Nanobody design against a Burkholderiales copper-binding protein

This site on a copper-binding protein from Burkholderiales mixes two kinds of chemistry. Its strands and loops present methionine, proline, leucine and aromatic side chains among polar residues and exposed backbone. A binder has to cover the greasy parts without leaving hydrogen-bonding groups buried and unpaired.

The target sequence, possibly one domain of the protein, is: MRKIAITALVLASLLPAAANAQTAHAAQGIVKKLNAGAGVVTVEHGPVNSLNWPPMTMGFKVKDKALLARLKEGQKMAFEFVQEGGGYVVTKVK

The starting nanobody is: QVQLVEYGGGSVQAGGYLRLSCVASGSISGFHFMGWYRQAPGKERELVASIYDDDDTYYADSVKGRFTISRDNAKNTVYLQMNSLKPEDTAVYYCAALEQRDPSSFYWGQGTQVTVSS

In silico complex, binder last:
């Protein structure tokens, strides 16, 4: 009885629910300002179609030190981000 | 649902000034981004200036040193002070805002005409 219930939990993991918690959005633009101490990159980015955003210039948090170290002001940047804690966090740089 | 209404557009001669206001129907403290865009005839709408929830600001290169964005949370209003106006600044100016809680909730105003004659 108890052992069968544990097996059913794996099927009920419903991986889509975890994916929906942090939907990634793709963007591209130019790095305008880096604040390495605060871990923030300001990007003049084009439209973000998944959110119907027009072009904007916005700050994005970069928590991953390896991603942050690869960024330079003036660089063209294609990236993915998620909403987190009232702001936007870069999750991938291409 | 939030409504944005622009005020303060009009006609001025080059070298003049105007101050635009954008009044929101609700609290602007809930917006991550508020900004001014403009669209001249035959051109794409472009971001002119923006202000963020931490009061950081951005200006397009074409307006730096001439335009200033500011906000008054108590009045639910964002301003654009436009100094040293040029004929190239002639456009419809739109207020825009992005809600902090819902990143797909991006709002536009109806626009106000600014005309700068030489």

All structures and outcomes here are computational predictions, not assay results. Numbering is sequential along each chain and follows no antibody scheme. Each step edits the incumbent, the leading nanobody at that point, and is compared with it.

Step 1. S50K replaces a CDR2 serine that grazes target Thr57, and P103N replaces a CDR3 proline that rests against target Leu51, Gln83 and Tyr88 and hydrogen-bonds through its backbone to Trp53. The variant is predicted to bind far worse. It has no reliable pose, and although losing so well-connected a proline is a plausible cause, the lysine could also contribute.

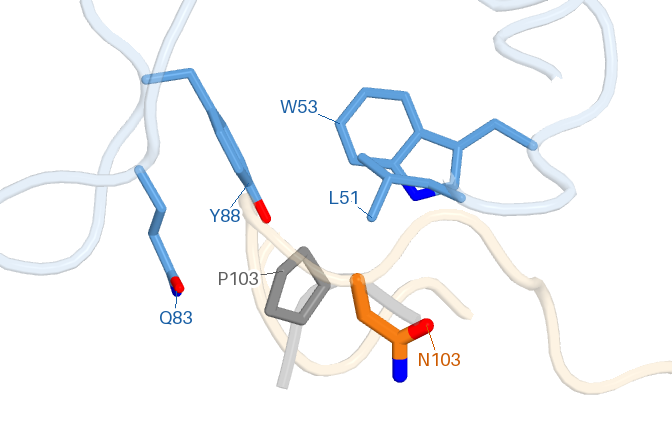
P103N is overlaid on the earlier design's pose near target Leu51, Trp53, Gln83 and Tyr88, with the old side chain gray, the new one orange and target residues blue. These views use one predicted model apiece and draw its polar contacts as dashes; the discussion ignores those that don't recur across predictions.

Step 2. F106W enlarges a CDR3 phenylalanine that lies against target Pro54 and Met56. Predicted binding is greatly reduced. The tryptophan keeps both contacts and adds target Trp53, so lost contact is not the explanation; the larger ring may simply fit less well.

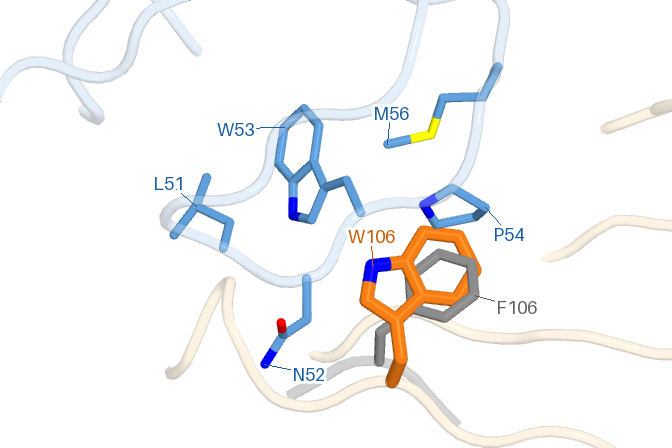
F106W is shown with target Leu51, Asn52, Trp53, Pro54 and Met56.

Step 3. Y52V removes a CDR2 tyrosine that touches target Thr57 and Met58 and hydrogen-bonds to the Thr57 backbone. F106Q puts an amide in place of the ring on target Pro54 and Met56. The modelled interface deteriorates sharply, leaving no dependable pose. Valine cannot make the side-chain hydrogen bond and glutamine is a poor cover for a nonpolar patch, so either could be responsible.

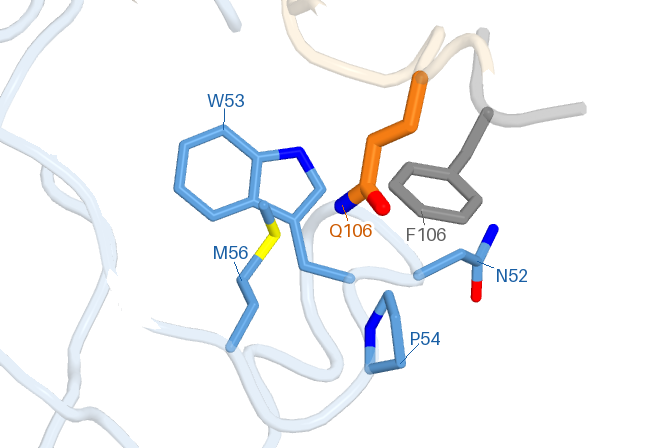
F106Q is shown with target Asn52, Trp53, Pro54 and Met56.

Step 4. E99L and S104E change CDR3 residues that only brush target Tyr88 and Leu51, respectively. The pair is predicted to impair binding. Leu99 finds no lasting partner, while Glu104 settles against target Leu51. A carboxylate beside a leucine may be costly, but the two effects cannot be separated.

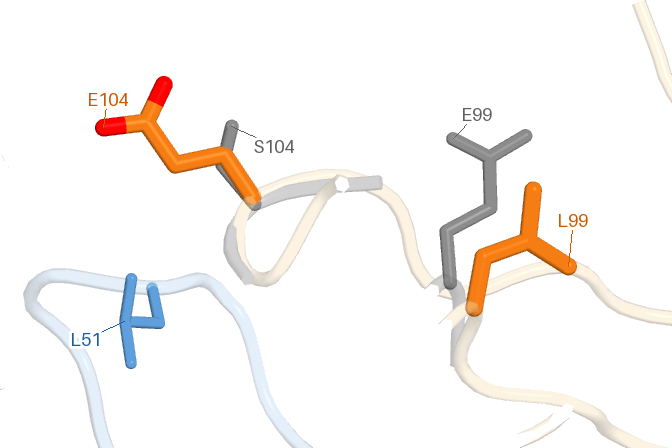
S104E and E99L are shown with target Leu51.

Step 5. F106Y adds a hydroxyl to the ring that covers target Pro54 and Met56. This design is predicted to bind much worse, and its placement becomes uncertain. The hydroxyl probably lacks room or a polar partner, which, together with the tryptophan result, suggests a space closely matched to phenylalanine.

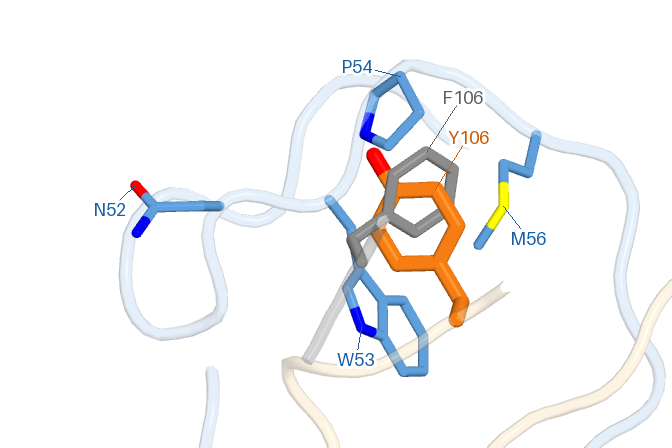
F106Y is shown with target Asn52, Trp53, Pro54 and Met56.

Step 6. P103Y puts a large aromatic where proline meets target Leu51, Trp53, Gln83 and Tyr88. Predicted binding is severely reduced, with no credible docking arrangement. Proline is compact and restrains the backbone, and this lone edit suggests that its fit, its hold on CDR3 or both are important.

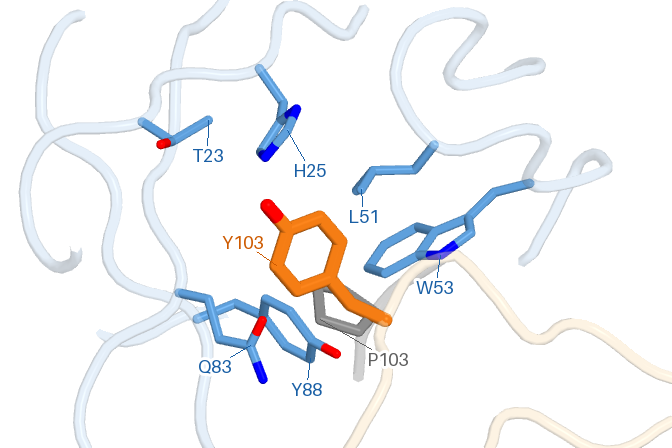
P103Y is shown with target Thr23, His25, Leu51, Trp53, Gln83 and Tyr88.

Step 7. Y58H replaces a CDR2 tyrosine that hydrogen-bonds to target Glu44 and touches Thr57. L98I reshapes a CDR3 leucine lying against target Trp53 and Tyr88. The result is far inferior by the score. His58 touches target Thr42 and Thr57 without the Glu44 bond, Ile98 trades target Tyr88 for Met56, and binder Gln100 loses target Gly86. Isoleucine's earlier branch may disturb CDR3, though the missing bond could also matter.

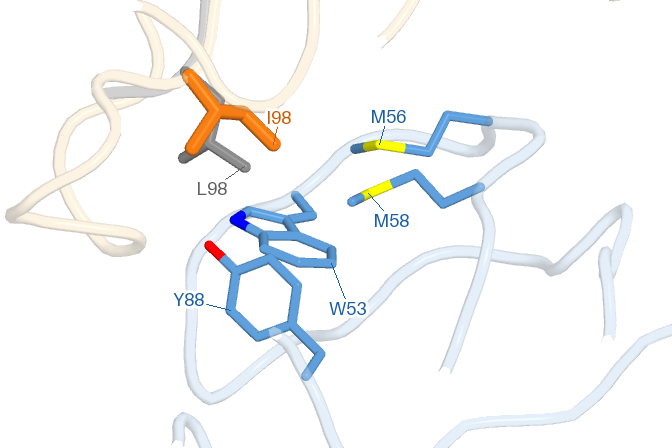
L98I is shown with target Trp53, Met56, Met58 and Tyr88.

Step 8. P103R substitutes a long, charged chain for the proline nestled among target Leu51, Trp53, Gln83 and Tyr88. The edit is predicted to impair binding heavily, and no pose can be trusted. Asparagine, tyrosine and arginine differ widely, so their similar outcomes point to the loss of proline itself.

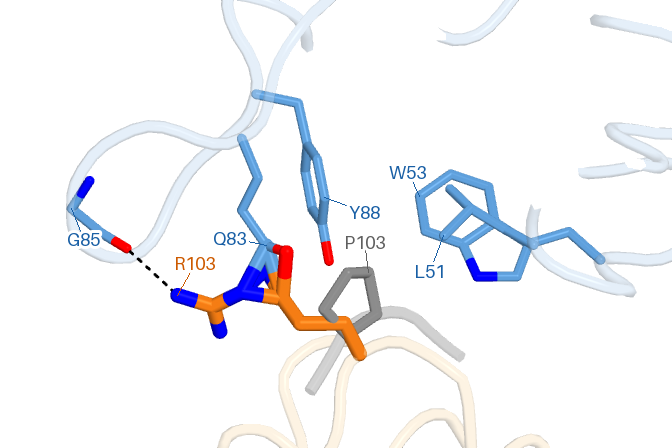
P103R is shown with target Leu51, Trp53, Gln83, Gly85 and Tyr88.

Step 9. Y52W and Y58V replace the two CDR2 tyrosines, the first contacting target Thr57 and Met58, the second Glu44 and Thr57. The variant is predicted to bind far worse. The model cannot place it with confidence. Both hydrogen-bonding hydroxyls are gone and position 52 is bulkier, but the cause remains unresolved.

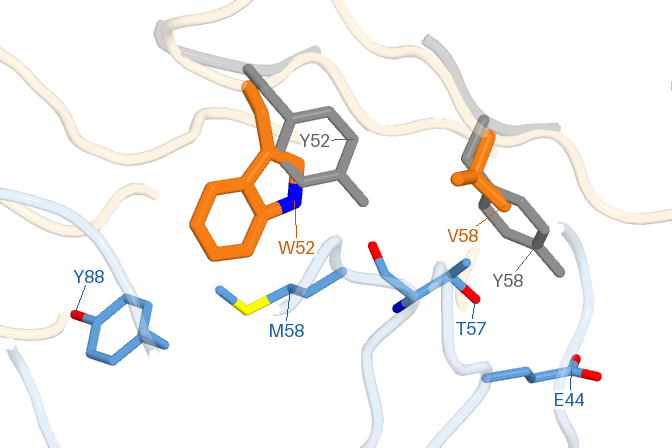
Y52W and Y58V are overlaid on the earlier design's pose near target Glu44, Thr57, Met58 and Tyr88.

Step 10. D53F changes a CDR2 aspartate in marginal contact with target Gly86. Predicted binding is essentially unchanged, and the starting design remains the incumbent. The phenylalanine makes no persistent contact, so it presumably has little target surface to bury.

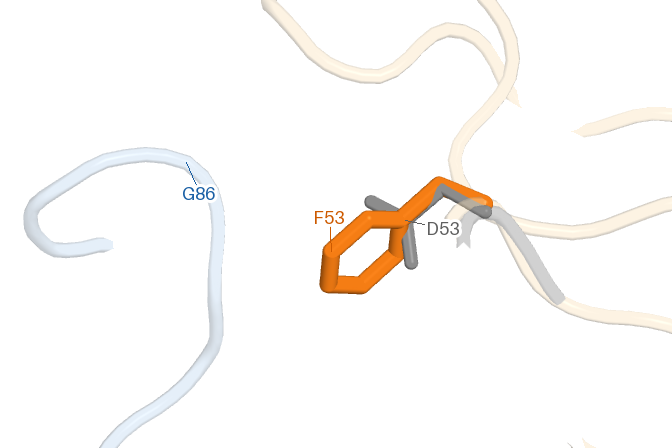
D53F is shown with target Gly86.

Step 11. Q100R replaces a CDR3 glutamine that touches target Gly86 and bonds through its backbone to Gln83. R101L replaces the adjacent arginine, which skims target Gln83. The pair is predicted to improve binding and becomes the incumbent. Both new residues repeat the old contacts, which therefore do not explain the gain.

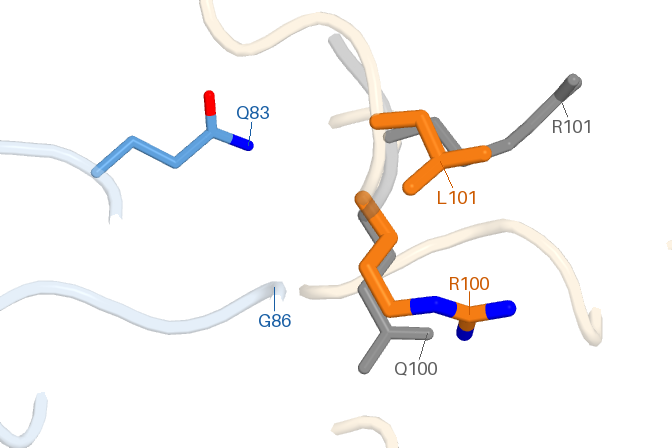
Q100R and R101L are shown with target Gln83 and Gly86.

Step 12. H32F edits a CDR1 histidine that now touches target Met58 and Tyr88. Y58Q edits the CDR2 tyrosine, which in this incumbent rests on target Thr57 without the Glu44 bond. The modelled interface deteriorates greatly. The nanobody shifts, Phe32 holds no stable contact, and Gln58 only just reaches target Lys33. Histidine's smaller, polar ring may help seat CDR1, but neither edit is isolated.

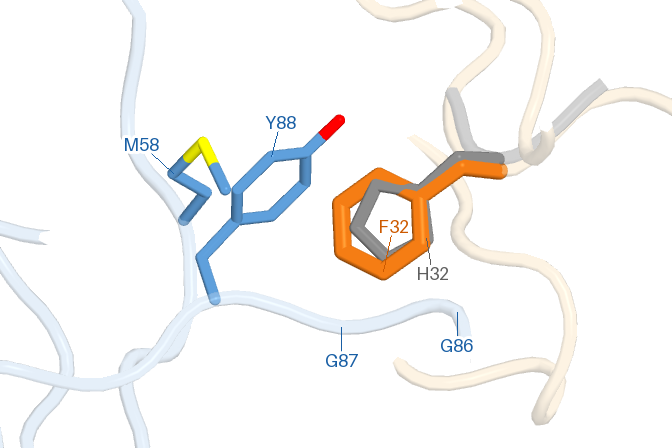
H32F is shown with target Met58, Gly86, Gly87 and Tyr88.

Step 13. Y52Q exchanges the tyrosine that touches target Met58 and bonds to the Thr57 backbone for a slimmer, polar residue. This design is predicted to bind better and takes over as incumbent. Gln52 keeps target Met58 and bonds to the backbone of Gly59 instead. Binder Leu47 gains target Thr57 and binder Leu98 regains target Tyr88, while binder Tyr37 loses target Pro54. A flexible amide may reach the strand backbone more comfortably than tyrosine, something neither valine nor a rigid tryptophan would readily do.

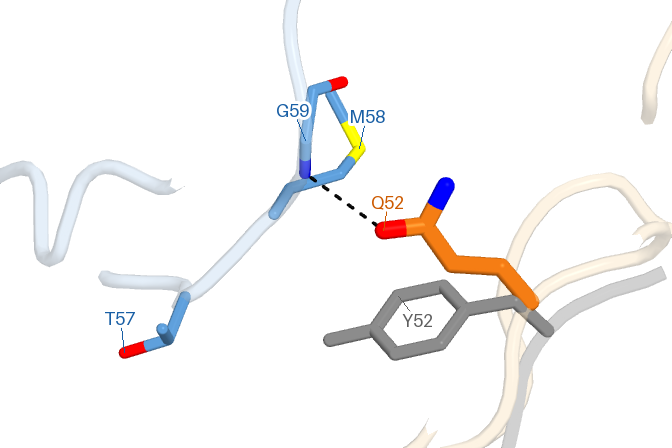
Y52Q is shown with target Thr57, Met58 and Gly59.

Step 14. L101R restores arginine where leucine grazes target Gln83, and S104R replaces the serine at the edge of target Leu51. Predicted binding is improved, and both edits enter the incumbent. Arg101 makes a backbone hydrogen bond to target Gln83, Arg104 remains peripheral, and binder Arg100 loses target Gly86. The new bond may help, but neither arginine shows a salt bridge and the credit cannot be divided.

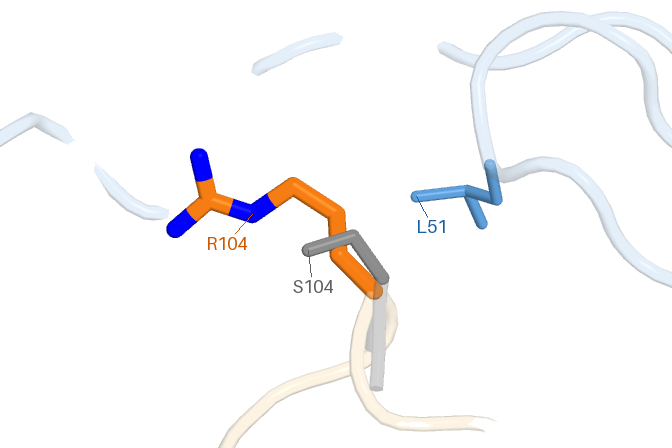
S104R is shown with target Leu51.

Step 15. F33L shrinks a CDR1 ring that covers target Met56 and Met58. F106E puts a charge in place of the ring now touching target Trp53, Pro54 and Met56. The variant is predicted to bind much worse, with no well-defined pose. A carboxylate on that nonpolar patch is the likely culprit, given the other results at position 106, so the effect of Leu33 is unknown.

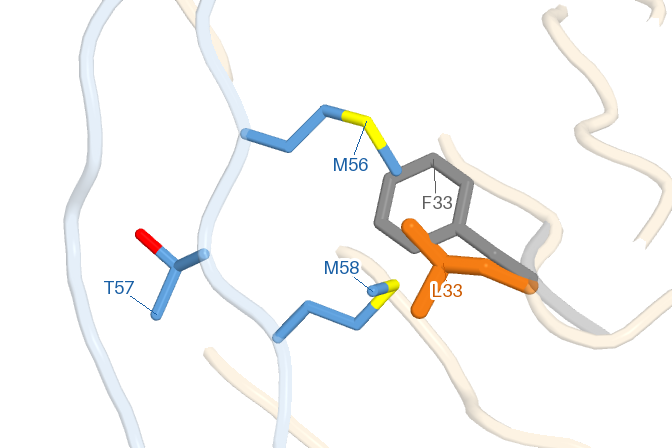
F33L is overlaid on the earlier design's pose near target Met56, Thr57 and Met58.

Step 16. Y58S trims the tyrosine resting on target Thr57, and R101L replaces the arginine whose backbone bonds to target Gln83. Predicted binding is about the same, so the incumbent stays. Ser58 and Leu101 preserve those contacts, binder Thr57 gains a backbone bond to target Lys33, and binder Arg100 recovers target Gly86. Neither old side chain appears essential in this background, although opposing effects could cancel.

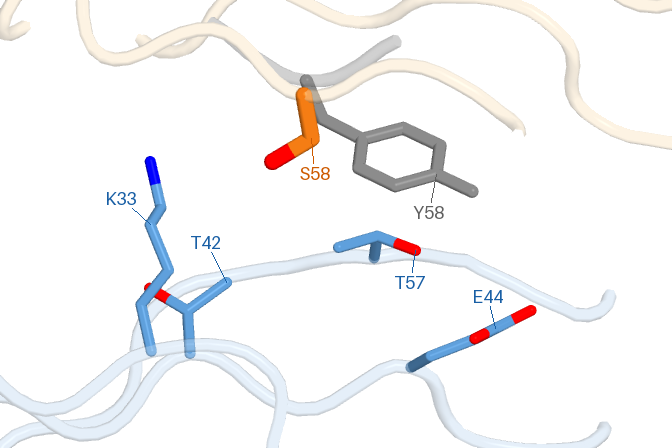
Y58S is shown with target Lys33, Thr42, Glu44 and Thr57.

The best design overall comes from step 14 and carries Y52Q, Q100R and S104R, with position 101 back at its original arginine. It is predicted to bind far better than the start, and its interface is modelled with confidence.

Its sequence is: QVQLVEYGGGSVQAGGYLRLSCVASGSISGFHFMGWYRQAPGKERELVASIQDDDDTYYADSVKGRFTISRDNAKNTVYLQMNSLKPEDTAVYYCAALERRDPRSFYWGQGTQVTVSS

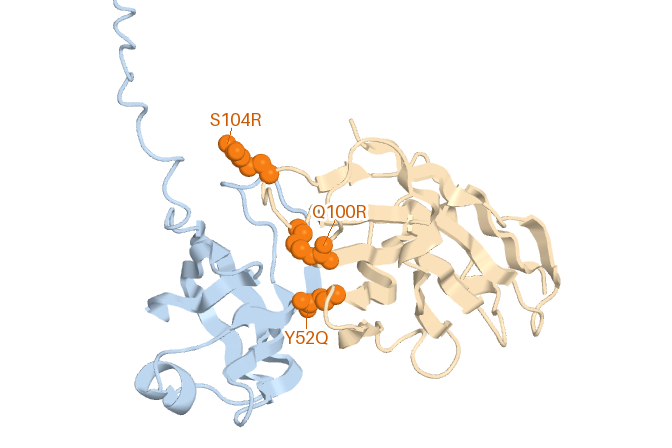
The whole final complex is shown with the target pale blue, the binder pale orange and the side chains that differ from the start as orange spheres.

The predictions favor a closely fitted nonpolar core. Binder Phe106 covers target Trp53, Pro54 and Met56, and binder Pro103 sits among target Leu51, Trp53, Gln83 and Tyr88. Every variant that changes either is predicted to bind far worse, so avoid added bulk, polarity or charge at both. The binder's His32, Phe33 and Leu98 also meet this surface and are sensible to keep, though each is changed only alongside another edit. Framework Tyr37, Leu47 and Trp108 contribute contacts but are untested.

Around that core, the predictions favor hydrogen bonds involving backbone. Glutamine is the preferred residue tried at binder position 52, where it reaches target Gly59, and binder positions 100 and 101 engage target Gln83 through their own main chain. Binder Asp56 forms an untested salt bridge with target Lys33. Arginines at binder positions 100 and 104 each arrive in a favorable pair of edits, without evidence for either alone. Binder positions 53, 58 and 101 look more tolerant, but an added ring at 53 finds no steady contact and brings no predicted gain.